Target, the bacterial non-specific DNA-binding protein Dps: MTTKNLIGLDKVASEAISVELNKLLANYQVLYMNTRGYHWNIKGEQFFELHVKFEEIYTDLQTKVDELAERILTVGHTPDHSFSRYLEQSEIKEHIQAYRGKECVSGLVEGFSILVKHQRSILEMAGESNDEGTAALMGDYIREQEKLLWMLNAYLH

Starting minibinder, 66 residues: SSERDRREERLEELERRYRRLLRFMAIIKRLIKKASGSKREEYEETLRKFQERAEEVKREMERVRQ

Structure prediction before any mutation:
Amino acid sequence: MTTKNLIGLDKVASEAISVELNKLLANYQVLYMNTRGYHWNIKGEQFFELHVKFEEIYTDLQTKVDELAERILTVGHTPDHSFSRYLEQSEIKEHIQAYRGKECVSGLVEGFSILVKHQRSILEMAGESNDEGTAALMGDYIREQEKLLWMLNAYLH
Amino acid sequence: SSERDRREERLEELERRYRRLLRFMAIIKRLIKKASGSKREEYEETLRKFQERAEEVKREMERVRQ
């Protein structure tokens, strides 16, 4: 019985990481839908800037959803692909009826703070199991989203 | 920097590693609960390896604290 998967990582450790990546995927999907809602429904002050910015953000989230799903496949497991499973696993909650800039941006700050925290945890686990590919992917997301959090916070103050 | 500062930094590193080992173990324990047969045995063997690593880290933390 081999203890290593296709890419030379411990099979059980990789399964544990895939469980966490699937929870992260669920968080991404909920935040993606929230951000699309912000884009569709934003009203009022700075509408044009916010409308464009929210579209940029959910477009980036959609790209990363695919990258996460493909990483789960790469480590030998199946990405979750049902809305009910995403809602069950996500820490980020659906955010409805947000129509003003401060409400929407506050929701993004909360959502991305959850993502950064979870990604940092996965990065640490990947380091323990010598999963440099997962660690690098998490590191890239963390760097980008920490910068985004600074900018979103600057909008709120 | 002082000897006390190095000890604190080393303890923080060990504590971080201990916490991530505990996270792995928690996930593997949940996988064990859903598993049976040879798959469960594979999970249990890996859990023991992480437990051994966690115990080593715990002993090292005790040594550094002295």

The site on Dps was mainly helical and spanned two stretches of sequence, one running from V12 to K23 and the other from S121 to E128. It mixed nonpolar residues (V12, A13, A16, I17, V19 and M125) with glutamates (E15, E20, E124 and E128). The binder faced it with helix 1, from R17 to L31, and with Y43, T46 and R53 of helix 2. All structures and binding effects described here were computed from modelled interfaces, and none was measured.

Every substitution was made in the binder. Each round was built on, and compared with, the baseline, meaning the best design up to that point.

## Round 1: F24A and E42Y

Binder F24, in helix 1, rested against A13, A16, I17, M125 and E128 of Dps, while E42, in helix 2, only grazed target V12. Together, F24A and E42Y were predicted to weaken binding greatly, and the baseline was kept. The variant could not be placed reliably on the target. Removing a ring that bridged both stretches of the site was the likelier cause, although the tyrosine was not tested separately.

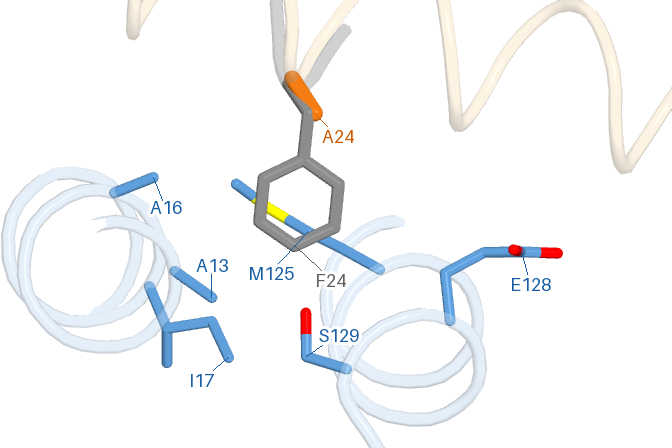
F24A beside target A13, A16, I17, M125 and E128, with the old side chain in gray, the new one in orange and target residues in blue. Throughout, dashed lines are the polar contacts of just the one model drawn; the text counts only contacts that most of the models share.

## Round 2: K39L and Y43F

In helix 2, binder K39 lay at the edge of target E15, and Y43 leaned on target V12 and E15, forming a hydrogen bond to the latter. In the modelled complex, K39L with Y43F was strongly affinity-reducing and was dropped. No dependable binding mode emerged. Phenylalanine lacks the hydroxyl needed for that hydrogen bond, and leucine removed a positive charge near the same glutamate, so either could have contributed.

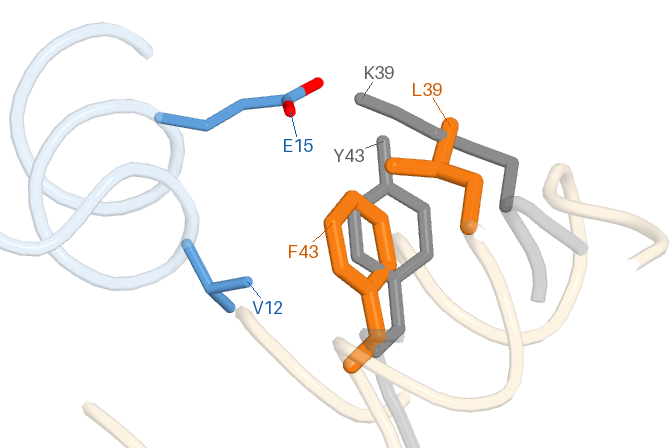
Y43F and K39L with target V12 and E15.

## Round 3: R23W and E42R

Binder R23, in helix 1, made a hydrogen bond to target S121 and a salt bridge with target E124. It became tryptophan, and the peripheral E42 became arginine. The predictions indicated that this variant would bind less tightly than the baseline, which was retained. W23 lay against target E20 and M125 without the earlier polar bonds, and R42 still only brushed V12. The bulky indole may have fitted this spot poorly, but its effect could not be separated from the charge reversal at position 42.

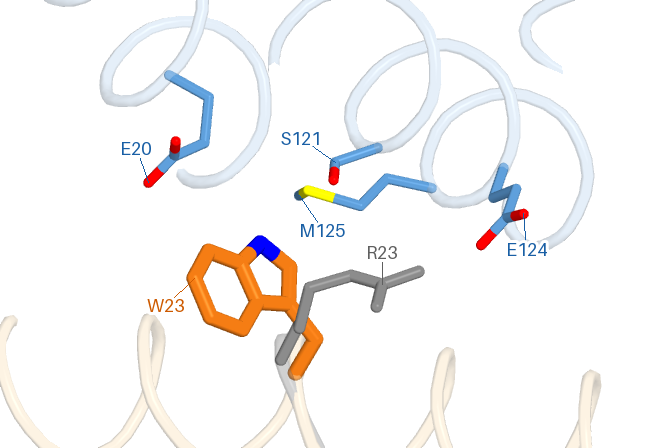
R23W among target E20, S121, E124 and M125.

## Round 4: L21F

Binder L21, in helix 1, sat against target E128. L21F registered as making little difference to predicted affinity and was not adopted. Phenylalanine touched the same glutamate and reached nothing new, suggesting that there was room for a ring but no further nonpolar surface to reward it.

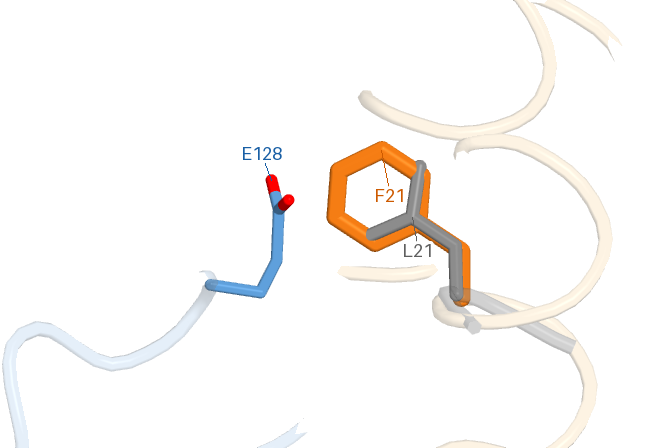
L21F next to target E128.

## Round 5: I28V and R30Q

In helix 1, binder I28 contacted target V12, and R30 stood close to the like charge of target K23. Against Dps, I28V with R30Q made for a weaker predicted binder, and the baseline stood. V28 still met V12, whereas Q30 had no persistent partner. Relieving the apparent repulsion therefore brought no net benefit in this pairing. The shorter valine may have covered V12 less well, but the contacts did not settle the cause.

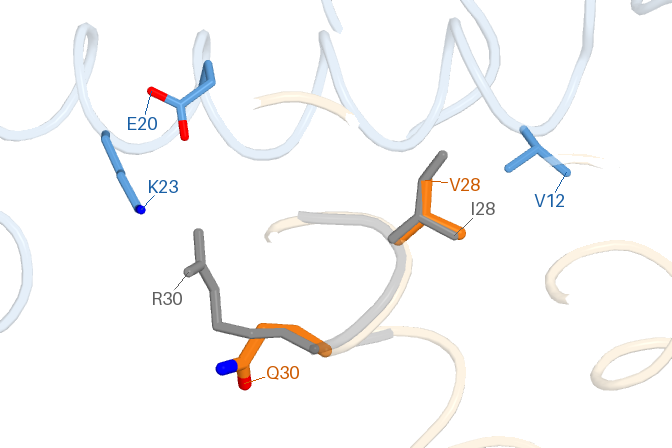
I28V and R30Q with target V12, E20 and K23.

## Round 6: F24M and F50I

Binder F24, the ring spanning target A13, A16, I17, M125 and E128, became methionine. F50, in helix 2 and only marginally in touch with target A13 and E128, became isoleucine. The pair sharply weakened computed binding and was discarded. The position of the binder on Dps became uncertain. A flexible methionine may not have reproduced the broad, rigid face of F24, and losing F50 may also have disturbed the packing between the binder's helices.

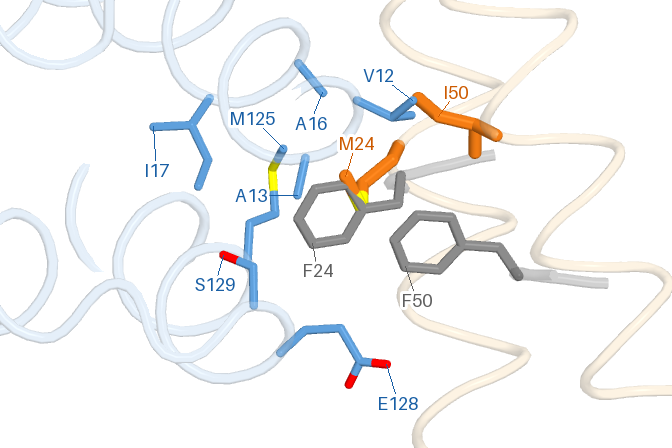
F24M and F50I with target V12, A13, A16, I17, M125 and E128.

## Round 7: E42V

Binder E42, which skimmed target V12, was changed on its own to valine. E42V was essentially affinity-neutral in the prediction, so the glutamate stayed. V42 made only glancing contact with V12 and with M1, in a loop of the target. The position appeared too peripheral for this exchange of charge for hydrophobicity to matter.

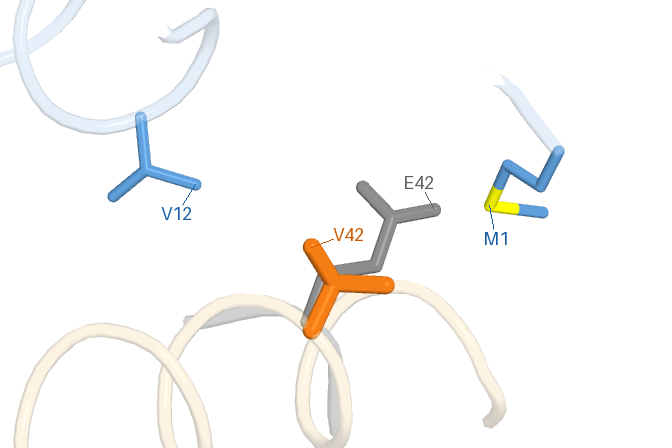
E42V near target M1 and V12.

## Round 8: R23M and R53K

Binder R23 bonded to target S121 and E124, and R53, in helix 2, formed a salt bridge with target E128. The variant carrying R23M and R53K was expected to bind more tightly than the baseline, and it became the new baseline. M23 settled against target S121 and M125, while K53 only just reached E128. Neither original salt bridge was evidently indispensable. Nonpolar contact with M125 may have outweighed their loss, though neither substitution could be credited individually.

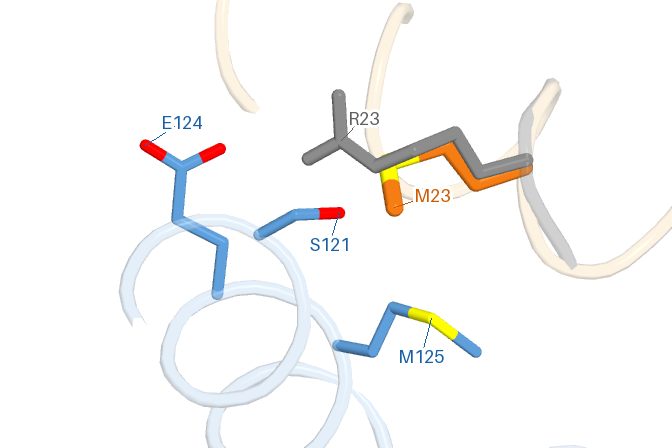
R23M with target S121, E124 and M125.

## Round 9: F24L and E42R

In this baseline, binder F24 touched target S129 as well as A13, A16, I17, M125 and E128, and E42 remained on the fringe of V12. F24L with E42R signalled a large loss of predicted affinity and was not kept. Modelling gave no trustworthy arrangement of the complex. Leucine preserved hydrophobicity but probably lacked the ring's reach, although a contribution from R42 could not be excluded.

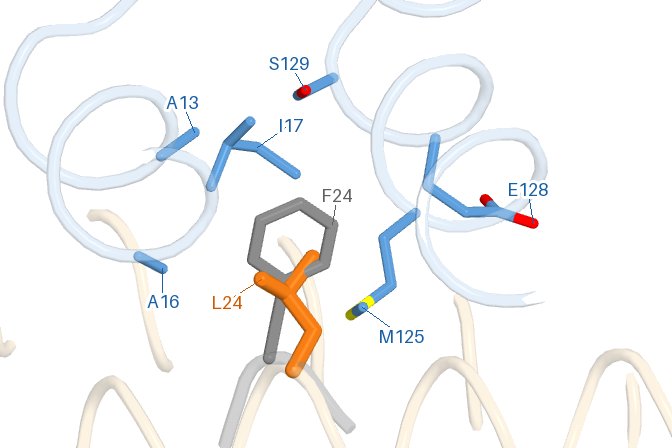
F24L facing target A13, A16, I17, M125, E128 and S129.

## Round 10: F24L and I28S

The substitution of leucine for the bridging F24 was next combined with serine in place of binder I28, which lay against target V12. The combination made for a far weaker binder in the calculations, leaving the baseline unchanged.

The binder shifted on the target. L24 contacted only V12 and A16, and S28 scarcely reached V12. Binder R20 and L21 lost their packing against target E128, and binder M23 left M125. R20 instead met M125 and formed a salt bridge with E124, while binder E13 came near the like charge of E124. Shrinking both nonpolar side chains probably removed the fit that had held helix 1 in register.

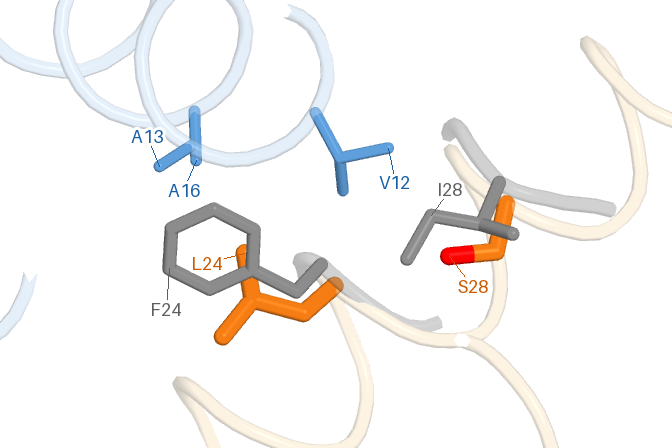
F24L and I28S with target V12, A13 and A16, the old binder laid onto the new pose.

## Round 11: L31A

Binder L31, in helix 1, lay along target E15. L31A was predicted to weaken binding severely and was rejected. No well-defined complex was obtained. Because this was the only substitution, the loss could be assigned to position 31. A large side chain was apparently needed there, perhaps to cover the aliphatic part of E15 or to brace the adjoining binder residues.

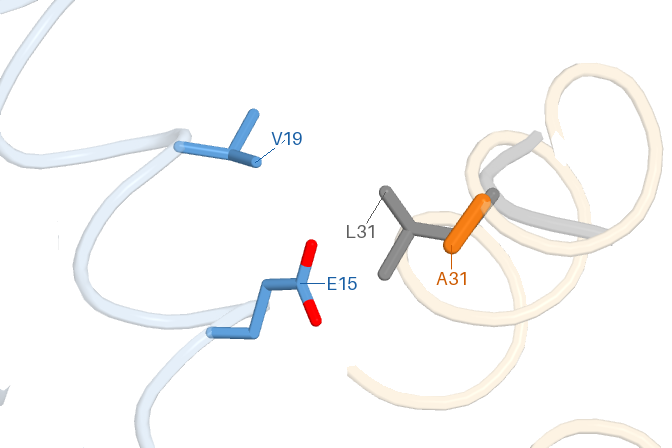
L31A with target E15 and V19, the variant laid onto the earlier design's pose.

## Round 12: Y43W and K53H

Binder Y43 touched target V12 and hydrogen-bonded to E15, and K53 had slight contact with target E128. Y43W with K53H was markedly affinity-reducing in the model and was not carried forward. The variant found no convincing placement. Tryptophan is larger than tyrosine and holds its hydrogen-bond donor elsewhere, which may have spoiled the fit to E15. The shorter, mostly neutral histidine may also have lessened attraction to E128.

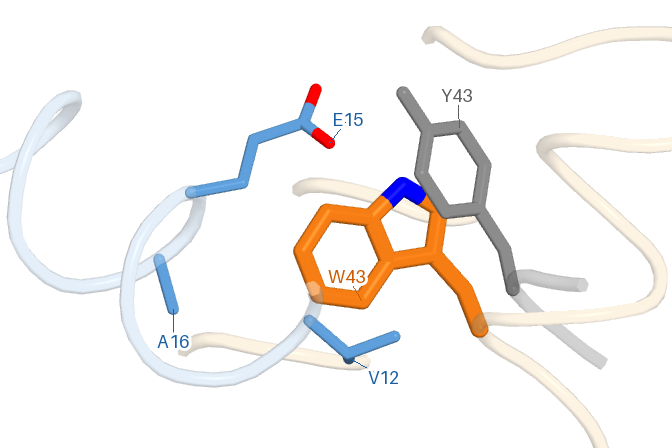
Y43W with target V12, E15 and A16.

## Round 13: M23R and L31F

Binder M23, which rested on target S121 and M125, was returned to arginine, and L31, alongside target E15, became phenylalanine. This variant was computed to bind more tightly than the baseline and replaced it. R23 kept contact with M125, and F31 extended across target E15, A16 and V19, although binder I27 lost touch with V19 and M125. The wider coverage by F31 was a plausible source of the gain and agreed with the cost of alanine there, but it was not isolated from M23R.

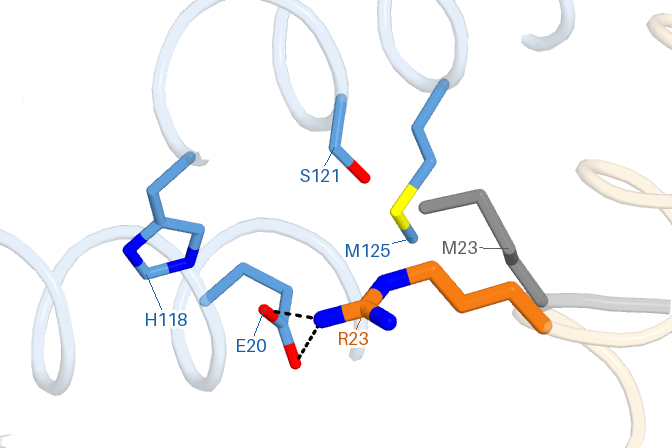
M23R with target E20, H118, S121 and M125.

## Round 14: T46A

Binder T46, in helix 2, abutted target V12. T46A pointed to a gain in predicted affinity and was incorporated into the baseline. A46 touched the same valine, so the contacts alone did not explain the gain. Alanine favors helices more than threonine does, and it avoids placing a hydroxyl against a nonpolar neighbor; either property may have helped.

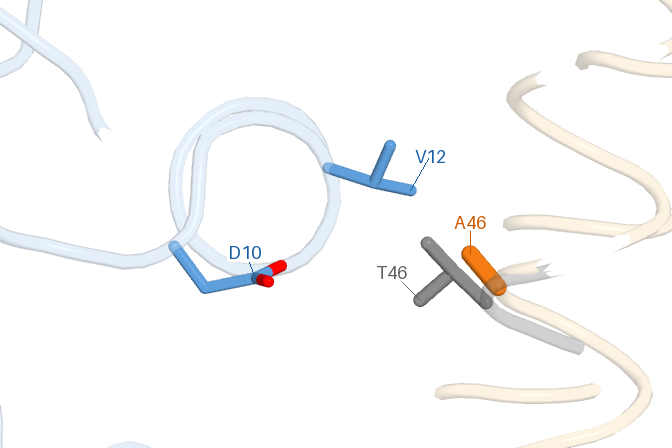
T46A near target D10 and V12.

## Round 15: R6E and E9R

Binder R6 and E9, early in helix 1, had no lasting contact with Dps. Exchanging their charges through R6E and E9R made for a practically unchanged binder in the prediction, and the baseline was retained. Neither new residue engaged the target. The result was consistent with a swap that lay outside the interface and preserved net charge.

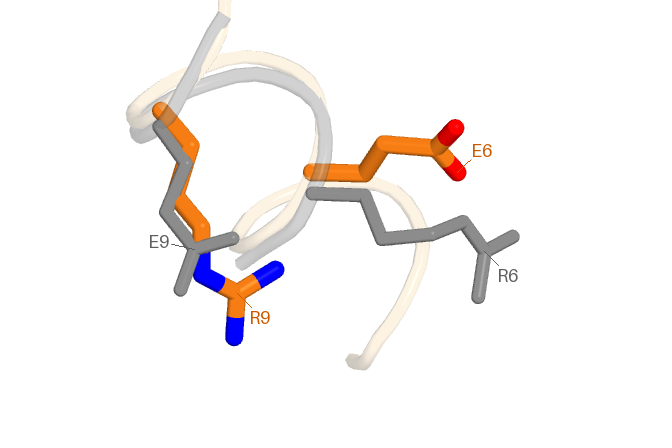
R6E and E9R, with no target residue close enough to be drawn.

## Round 16: L21M and Y43M

Methionine replaced both binder L21, which adjoined target E128, and Y43, which contacted target V12 and E15. L21M with Y43M greatly weakened modelled binding and was set aside. The complex could not be modelled with assurance. Position 21 had tolerated phenylalanine, so suspicion fell mainly on Y43M, which removed both the ring and the hydroxyl available to E15.

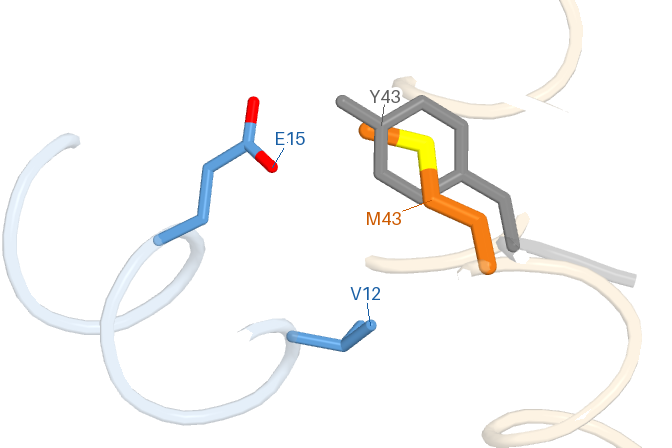
Y43M with target V12 and E15.

## Round 17: R20T

Binder R20, in helix 1, lay against target E124 and E128 and formed a salt bridge with E128. R20T was predicted to be affinity-enhancing and was adopted. T20 nestled against target E124 and M125, and binder K53 gained a salt bridge with E128. Binder R17 lost its packing against E128, and R23 lost a salt bridge with E124. The compact threonine may have fitted closer to M125 while easing the crowding of positive side chains around E128.

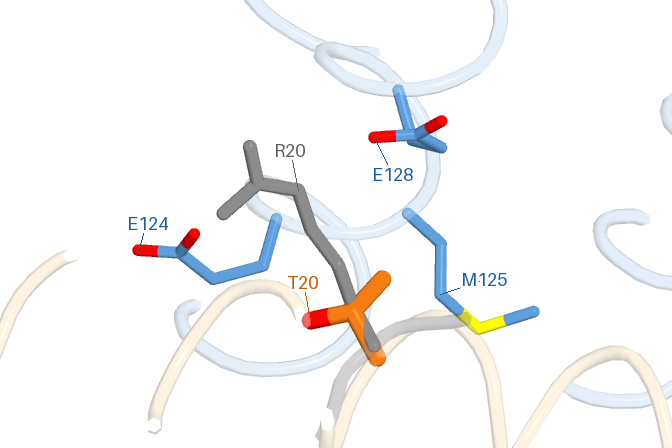
R20T with target E124, M125 and E128.

## The resulting design

The best design overall came from round 17: SSERDRREERLEELERRYRTLLRFMAIIKRFIKKASGSKREEYEEALRKFQEKAEEVKREMERVRQ

It differed from the start by R20T, L31F, T46A and R53K, with position 23 back at arginine. It was predicted to bind far better than the starting design, through a confidently modelled interface.

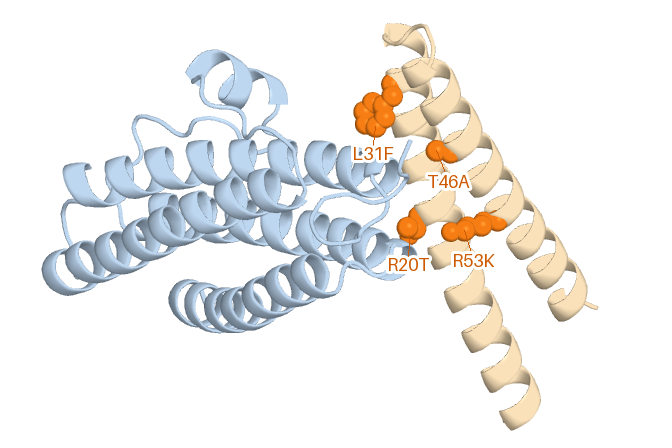
The whole final complex, with Dps in pale blue, the binder in pale orange and side chains that differ from the start as orange spheres.

## What the predictions favored

The predictions favored a nonpolar core on binder helix 1, with F24 bridging target A13, A16, I17 and M125, I27 against A16 and V19, and I28 against V12. Position 31 called for bulk, with phenylalanine covering target E15, A16 and V19 in the best design. On helix 2, they favored keeping Y43 for its contact with target V12 and its hydrogen bond to E15. Every variant that replaced F24 or Y43 fared far worse, although each also carried another substitution.

Compact residues were preferred at binder position 46, where alanine faced target V12, and at position 20, where threonine met E124 and M125. Binder R17 and K53 supplied positive charge to target E128, but salt bridges were not worth preserving at every position. Position 23 accommodated arginine or methionine against target M125, while the substitutions tried alone at 21 and 42 made little difference.

The changes to avoid, on these predictions, were shrinking F24, I28 or the residue at 31, and giving up the phenol of Y43.